The binder covers a largely hydrophobic surface on a regulator protein from Bacillaceae, formed by helices near the target's C-terminus and the loops beside them. Every structure and outcome here comes from computation, and none from a binding measurement.

Target sequence: MNGGNIRLLREEKGMTLNELAAQSGVSKSYISYIERGMQKNPSIAVLEKISTALGIDFIQLIETLNEPVKK

Starting binder: SSEKDLIKKLIELARKKVKKKKKEPGLSEKKQKMLNDMEKKIDDIEEMLKHFDSERILQELFQHLIAILNIDSQ

The two are predicted to dock like this:
């Protein structure tokens, strides 16, 4: 999974890590682990919360995670 | 909706990706066998999904689908 693409998407939407954590209900450190590629097996429930907070569909989030790192 | 519905959507995505890969020209025999094995794995995942919906099993099926979706990153 390419968690750097989540960071890019979050920043494109103007959200800080703290804001994404607050809106998703997922801890700041867990989101940071995902963005840095340190969490290899994020749960479905966590990813669904993150996609909702980012305002994108769950499948779009999965596609973002599995694409080559952009920029 | 439920995690099961999300996994059903991932099955469709993974199946589409593997079918697209199988249509690419110049596939080696090794790559073609790998893609065929992935299609069989997707079929097995779909069958398991019909019979099981515990959080642990659904998370395992999700991980297998993510591995299939990562074939371009490998």
């Amino acid at each position: 999974m390419n968690g750097g693409n989540i960071r890019l998407l979050r920043e494109e939407k103007g959200m800080t890590l703290n804001e994404l954590a607050a809106q998703s209900g997922v801890s700041k450190s867990y989101i940071s682990y995902i963005e840095r590629g340190m969490q290899k097996n994020p749960s479905i429930a966590v990813l669904e919360k993150i996609s909702t907070a980012l305002g994108i569909d769950f499948i779009q989030l999965i596609e973002t995670l599995n694409e080559p790192v952009k920029k | 909706s439920s995690e099961k519905d999300l996994i059903k959507k991932l099955i469709e995505l993974a199946r589409k990706k593997v079918k697209k890969k199988k249509k690419e020209p110049g596939l080696s025999e090794k790559k073609q066998k790998m893609l065929n094995d992935m299609e069989k794995k997707i079929d097995d995942i779909e069958e398991m999904l019909k019979h099981f919906d515990s959080e642990r099993i659904l998370q395992e099926l999700f991980q297998h689908l993510i591995a299939i979706l990562n074939i371009d990153s490998q």

The binder's first and third helices lie across target I44, L47, F58, I59 and I62, with polar contacts at the rim. Each step makes replacements in the parent sequence, the best binder so far, and is judged against it.

## Step 1: I66M

With I66M, the modelled interaction gets stronger. Methionine in the third helix packs against target M1 and I62, as isoleucine did, and binder L13 gains contact with target E63. A flexible, unbranched side chain may settle more easily here. M66 is carried forward.

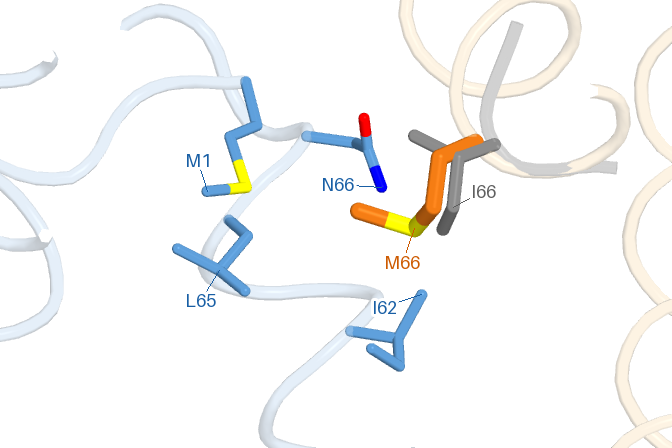
I66M beside target M1, I62, L65 and N66, with the old side chain gray, the new one orange and target residues blue. Dashes in these pictures mark polar contacts in a single prediction; the text follows the consensus of the predictions, so the two can differ.

## Step 2: L6K/F62V/N70I

L6K/F62V/N70I is predicted to destabilize the complex severely, leaving no reliable pose. In the parent, L6 touches target F58, F62 sits against target I44, L47, F58 and I62, and N70 has a backbone hydrogen bond with target N66. Adding charge beside this hydrophobic patch and shrinking its central ring could both hurt.

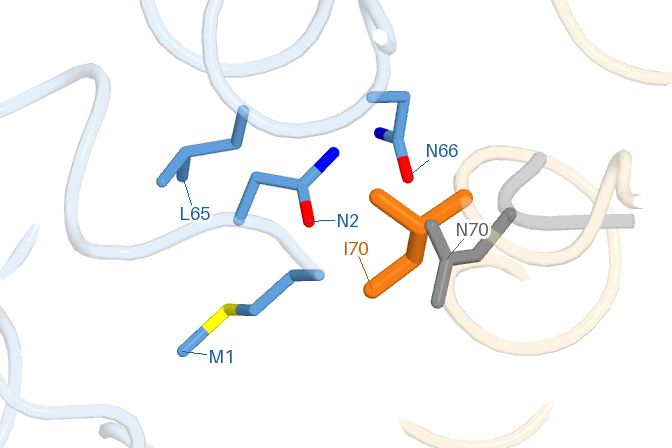
N70I, overlaid on the parent's pose, near target M1, L65 and N66.

## Step 3: E3R/L10F/F62W

Predicted affinity falls sharply with E3R/L10F/F62W, and the binder cannot be placed with confidence. Parent E3 rests on target I44, while L10 and F62 share target F58 and I62. Enlarging both of these neighbors may overcrowd the patch.

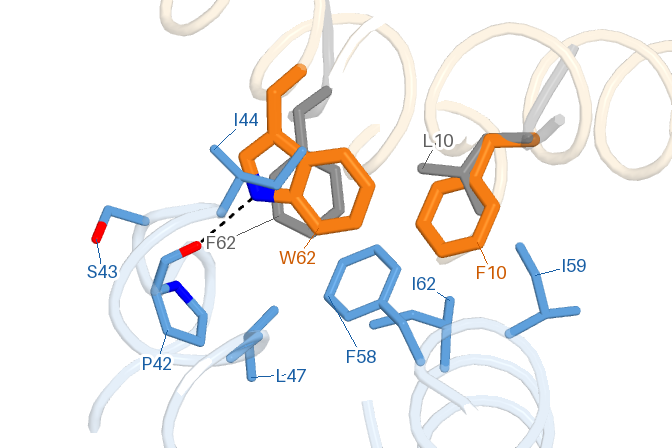
F62W and L10F among target I44, L47, F58, I59 and I62.

## Step 4: S1H/F62Y/M66I

S1H/F62Y/M66I is expected to be a far weaker binder, with no dependable pose. Position 1 had no steady contact, and M66I undoes the earlier gain. Tyrosine also brings a hydroxyl into hydrophobic surroundings, where it may lack a partner.

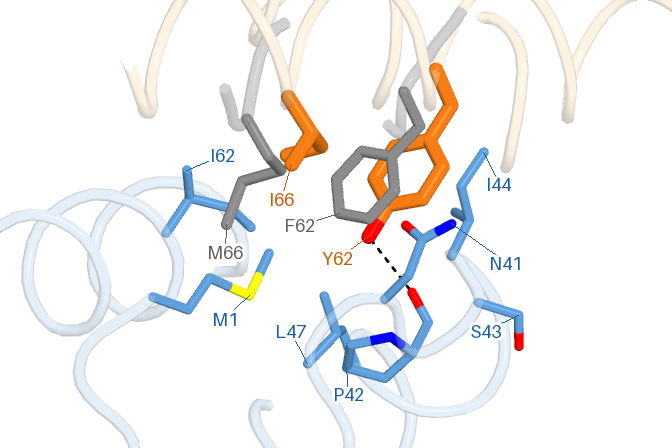
F62Y and M66I near target M1, I44, L47 and I62.

## Step 5: E3D/F62Y/L69I

E3D/F62Y/L69I is expected to reduce affinity greatly, and its placement is uncertain. Tyrosine recurs, now with a shorter side chain by target I44 and a beta-branched one where L69 met target N66. Suspicion of the hydroxyl grows, though it is not tested alone.

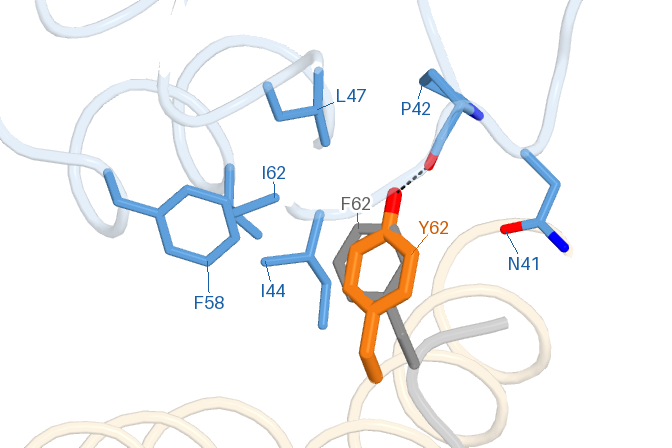
F62Y beside target I44, L47, F58 and I62.

## Step 6: E3D/K17L/N70A

The modelled interaction becomes much weaker with E3D/K17L/N70A, and no convincing pose emerges. These are rim positions: E3 lies on target I44, K17 grazes target N66, and N70 hydrogen-bonds there. Because that bond involves backbone, the old contacts do not readily explain so large a loss.

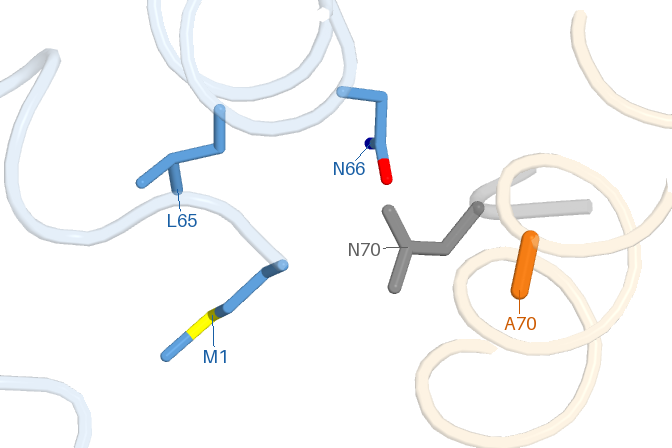
N70A, superimposed on the parent's pose, near target M1, L65 and N66.

## Step 7: Q59Y/M66V/L69Y

For Q59Y/M66V/L69Y, predicted affinity drops steeply and the pose is unresolved. Parent Q59 hydrogen-bonds to the backbone of target P42 and I44, an arrangement tyrosine would struggle to copy. Valine also shortens the reach toward target M1 and I62, and a bulky ring replaces L69.

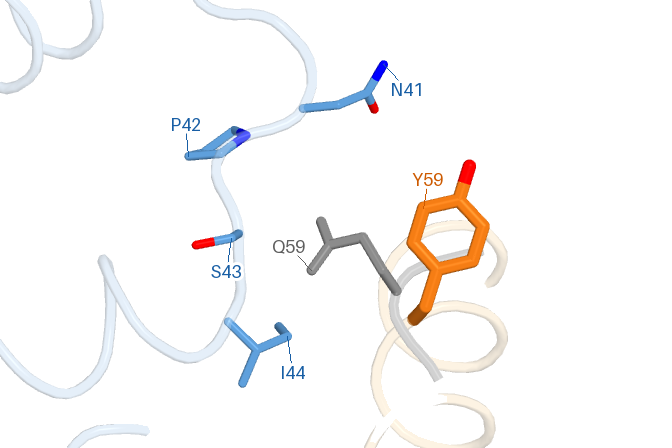
Q59Y beside target N41, P42, S43 and I44.

## Step 8: E3D/L13S/F62L

E3D/L13S/F62L is predicted to destabilize the complex. D3 still touches target I44, S13 trades packing for a hydrogen bond to target E63, and N70 gains packing on target N66. But L62 reaches only target I44, giving up L47, F58 and I62, and binder L10 loses target F58. Thinner hydrophobic packing is the likely cost.

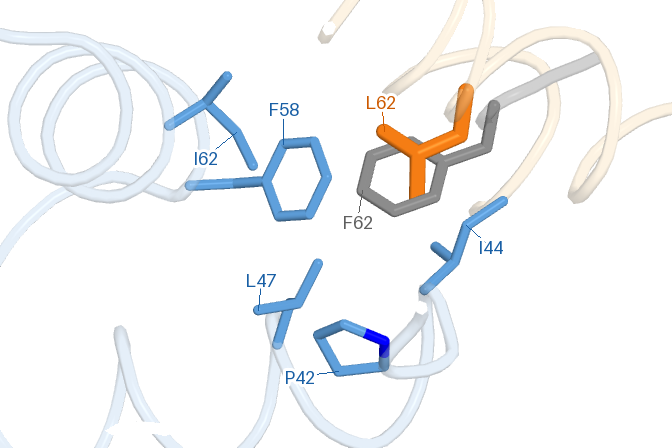
F62L among target I44, L47, F58 and I62.

## Step 9: S2N/L10V/Q63N

S2N/L10V/Q63N is expected to be a much stronger binder. Position 2 has no steady contact before or after, N63 keeps the contact with target N41, and V10 only brushes target F58, I59 and I62, where leucine packed. Smaller side chains might let the helices seat better, but the contacts do not explain the gain. All three replacements enter the parent sequence.

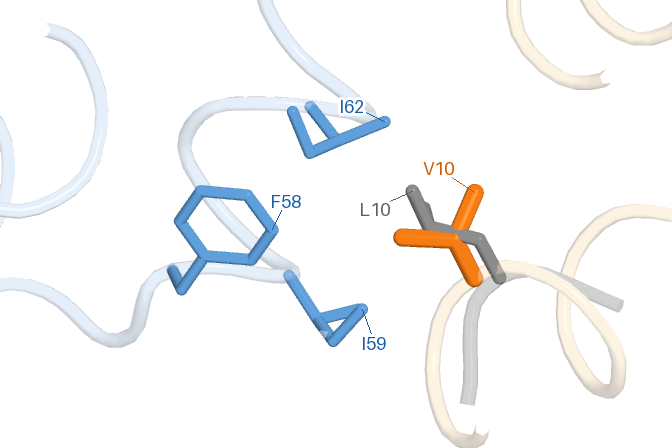
L10V facing target F58, I59 and I62.

## Step 10: L27I

Predicted affinity is essentially unchanged by L27I. Neither side chain makes steady target contact from this binder loop, and leucine stays.

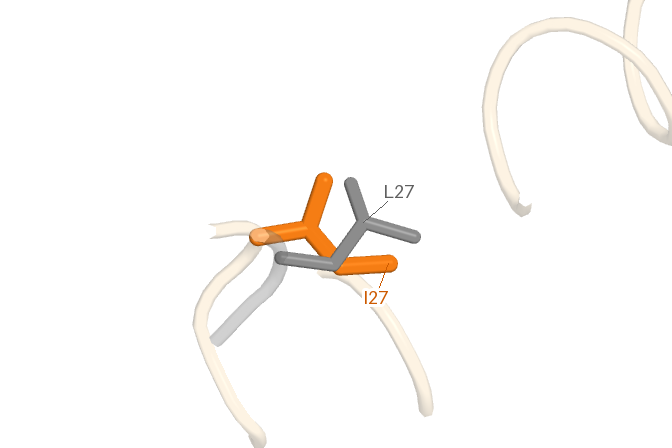
L27I, with no target residue near enough to show.

## Step 11: L13M/L58F/L69H

L13M/L58F/L69H makes the modelled interaction far weaker. M13 keeps target I62 and E63, and H69 adds a backbone hydrogen bond to target N66 and packing on P68. Binder position 58, formerly just grazing target I44, now puts a ring against I44, L47, F58 and I62. The pose shifts: binder F62 loses target I44, and E55 takes over Q59's contacts with target S43 and the I44 backbone. The new ring may compete with F62.

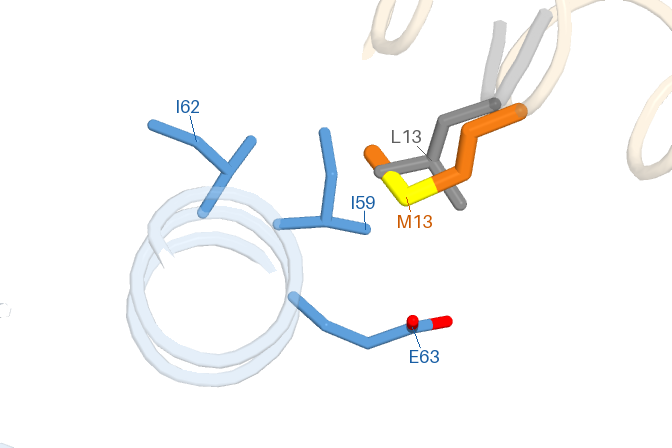
L13M near target I59, I62 and E63.

## Step 12: L6V

L6V is expected to reduce affinity. Valine keeps target F58 but no longer reaches E48, and binder E3 loses target I44. This isolated replacement suggests that the first helix needs leucine's length here.

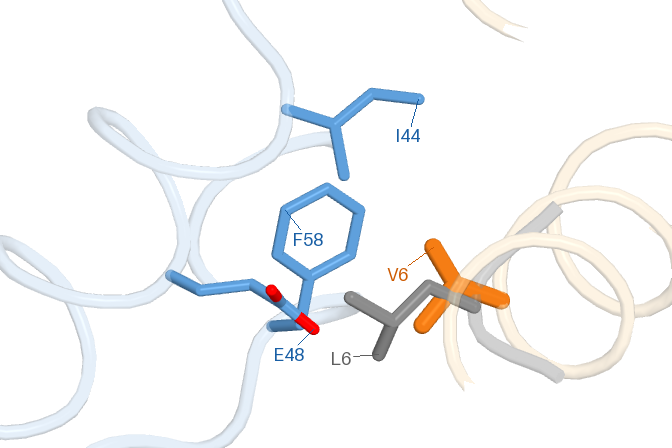
L6V beside target I44, E48 and F58.

## Step 13: Q59E

Q59E leaves the modelled interaction about as strong as before. Glutamate retains the hydrogen bond to the target I44 backbone and packs on S43 and I44, but loses the bond to P42, consistent with a carboxylate having no hydrogen to donate. The extra packing may compensate. Glutamine stays.

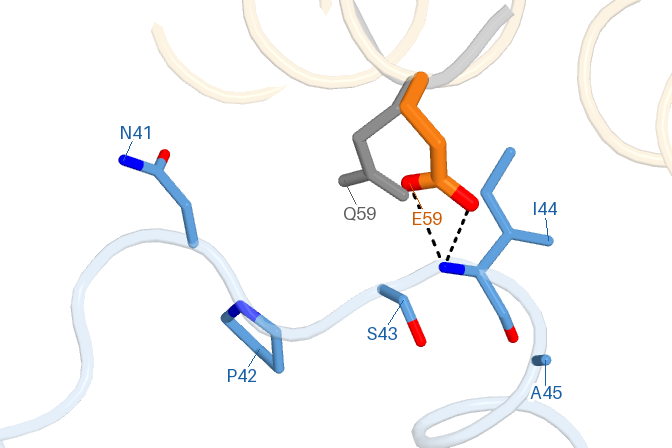
Q59E against target P42, S43 and I44.

## Step 14: K9L/N63Q/L69N

With K9L/N63Q/L69N, predicted affinity falls a long way and no pose is trustworthy. The replacements remove the charge beside target I59, restore the longer amide by target N41, and put a polar group where leucine packed on target N66. Their effects cannot be separated.

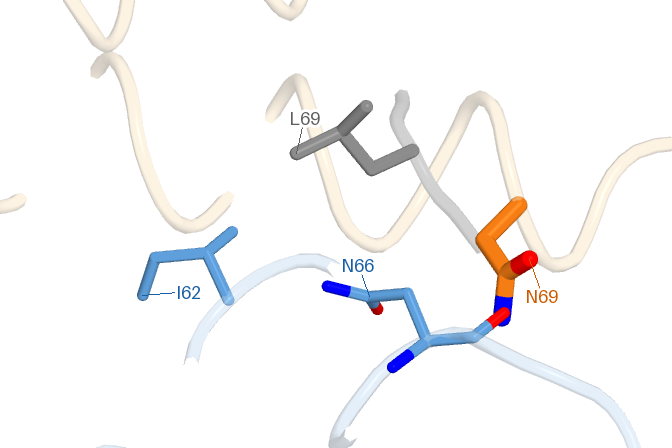
L69N, placed on the parent's pose, near target I62 and N66.

## Step 15: L13F/L58V/F62Y

L13F/L58V/F62Y is expected to bind much more weakly. F13 adds contact with target I59, and V58 grazes target I44 as leucine did. Y62, however, keeps only I44 of phenylalanine's partners. Binder L6 gains target I44, but K9 loses target I59 and Q59 loses its backbone hydrogen bonds. This fits tyrosine sitting poorly in the patch.

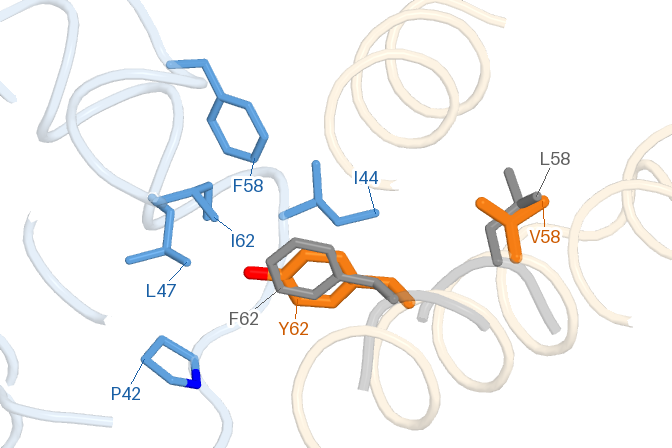
F62Y and L58V near target P42, I44, L47, F58 and I62.

## Step 16: L6M/L13F/K17L

L6M/L13F/K17L is predicted to destabilize the complex greatly, with no credible pose. All three sit on the first helix, where L6 met target E48 and F58, L13 met I62 and E63, and K17 skimmed N66. Extra bulk or the lost charge may be responsible.

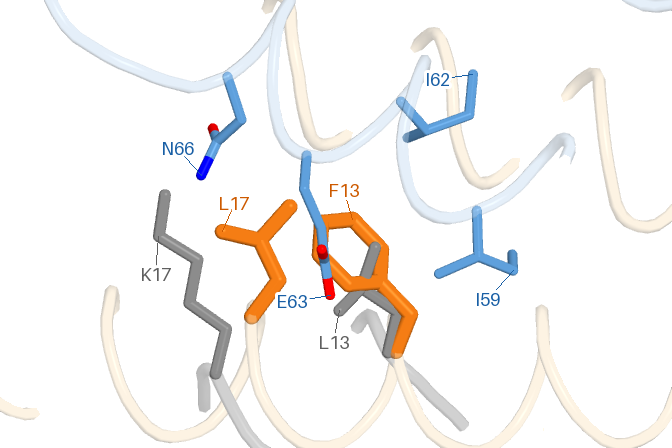
L13F and K17L near target I59, I62, E63 and N66.

## Step 17: K9R/D72V/S73N

Predicted affinity rises with K9R/D72V/S73N. Arginine keeps the packing on target I59 and adds a salt bridge to D57. N73 hydrogen-bonds to the backbone of target N66, where serine had no steady contact, while position 72 stays uninvolved. Either new polar contact could contribute, and all three replacements are kept.

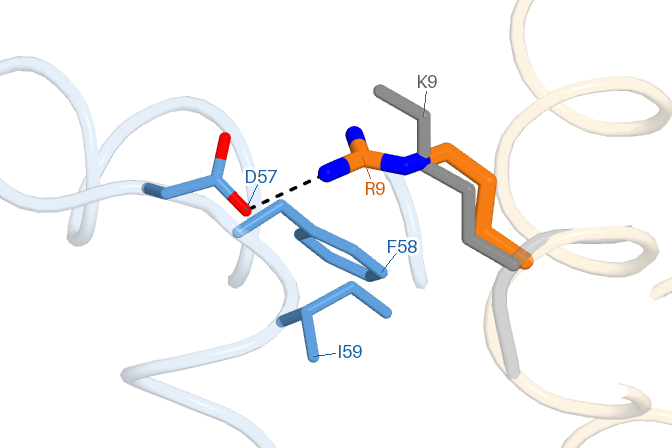
K9R beside target D57, F58 and I59.

## The final design

The best design carries S2N/K9R/L10V/Q63N/I66M/D72V/S73N and is expected to be a far stronger binder than the start.

Final binder: SNEKDLIKRVIELARKKVKKKKKEPGLSEKKQKMLNDMEKKIDDIEEMLKHFDSERILQELFNHLMAILNIVNQ

Its interface is modelled with confidence, and also shows binder N2 hydrogen-bonding to target E48 and binder K17 forming a salt bridge with target E63.

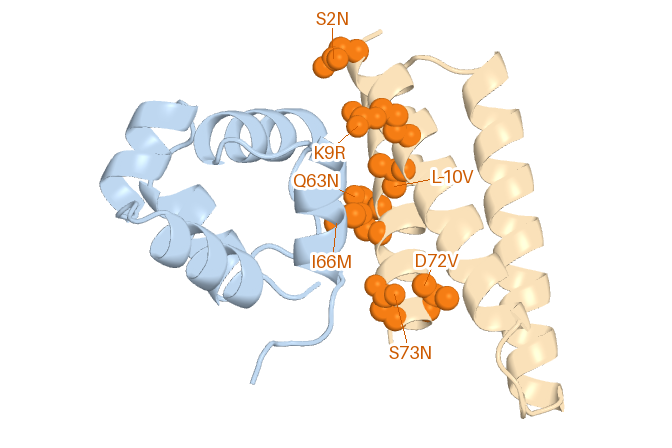
The final complex, with the target pale blue, the binder pale orange and side chains changed from the start as orange spheres.

## What this target wants

The predictions favor phenylalanine at binder position 62, spanning target I44, L47, F58 and I62. Every variant that changed it fared worse, though always alongside other replacements. Around it they favor aliphatic side chains, with the clearest evidence for leucine over valine at 6 and methionine over isoleucine at 66. I7, V10, L13 and L69 complete the packing.

At the rim, the models favor glutamine or glutamate at binder position 59 to bond to the target I44 backbone. The best design also has positive charges at 9 and 17 facing target D57 and E63, and asparagines at 2, 63 and 73, none tested alone. The predictions argue against shrinking F62 or giving it a hydroxyl, and against crowding it with rings at 10, 13 or 58, since added contacts can come at the expense of central ones.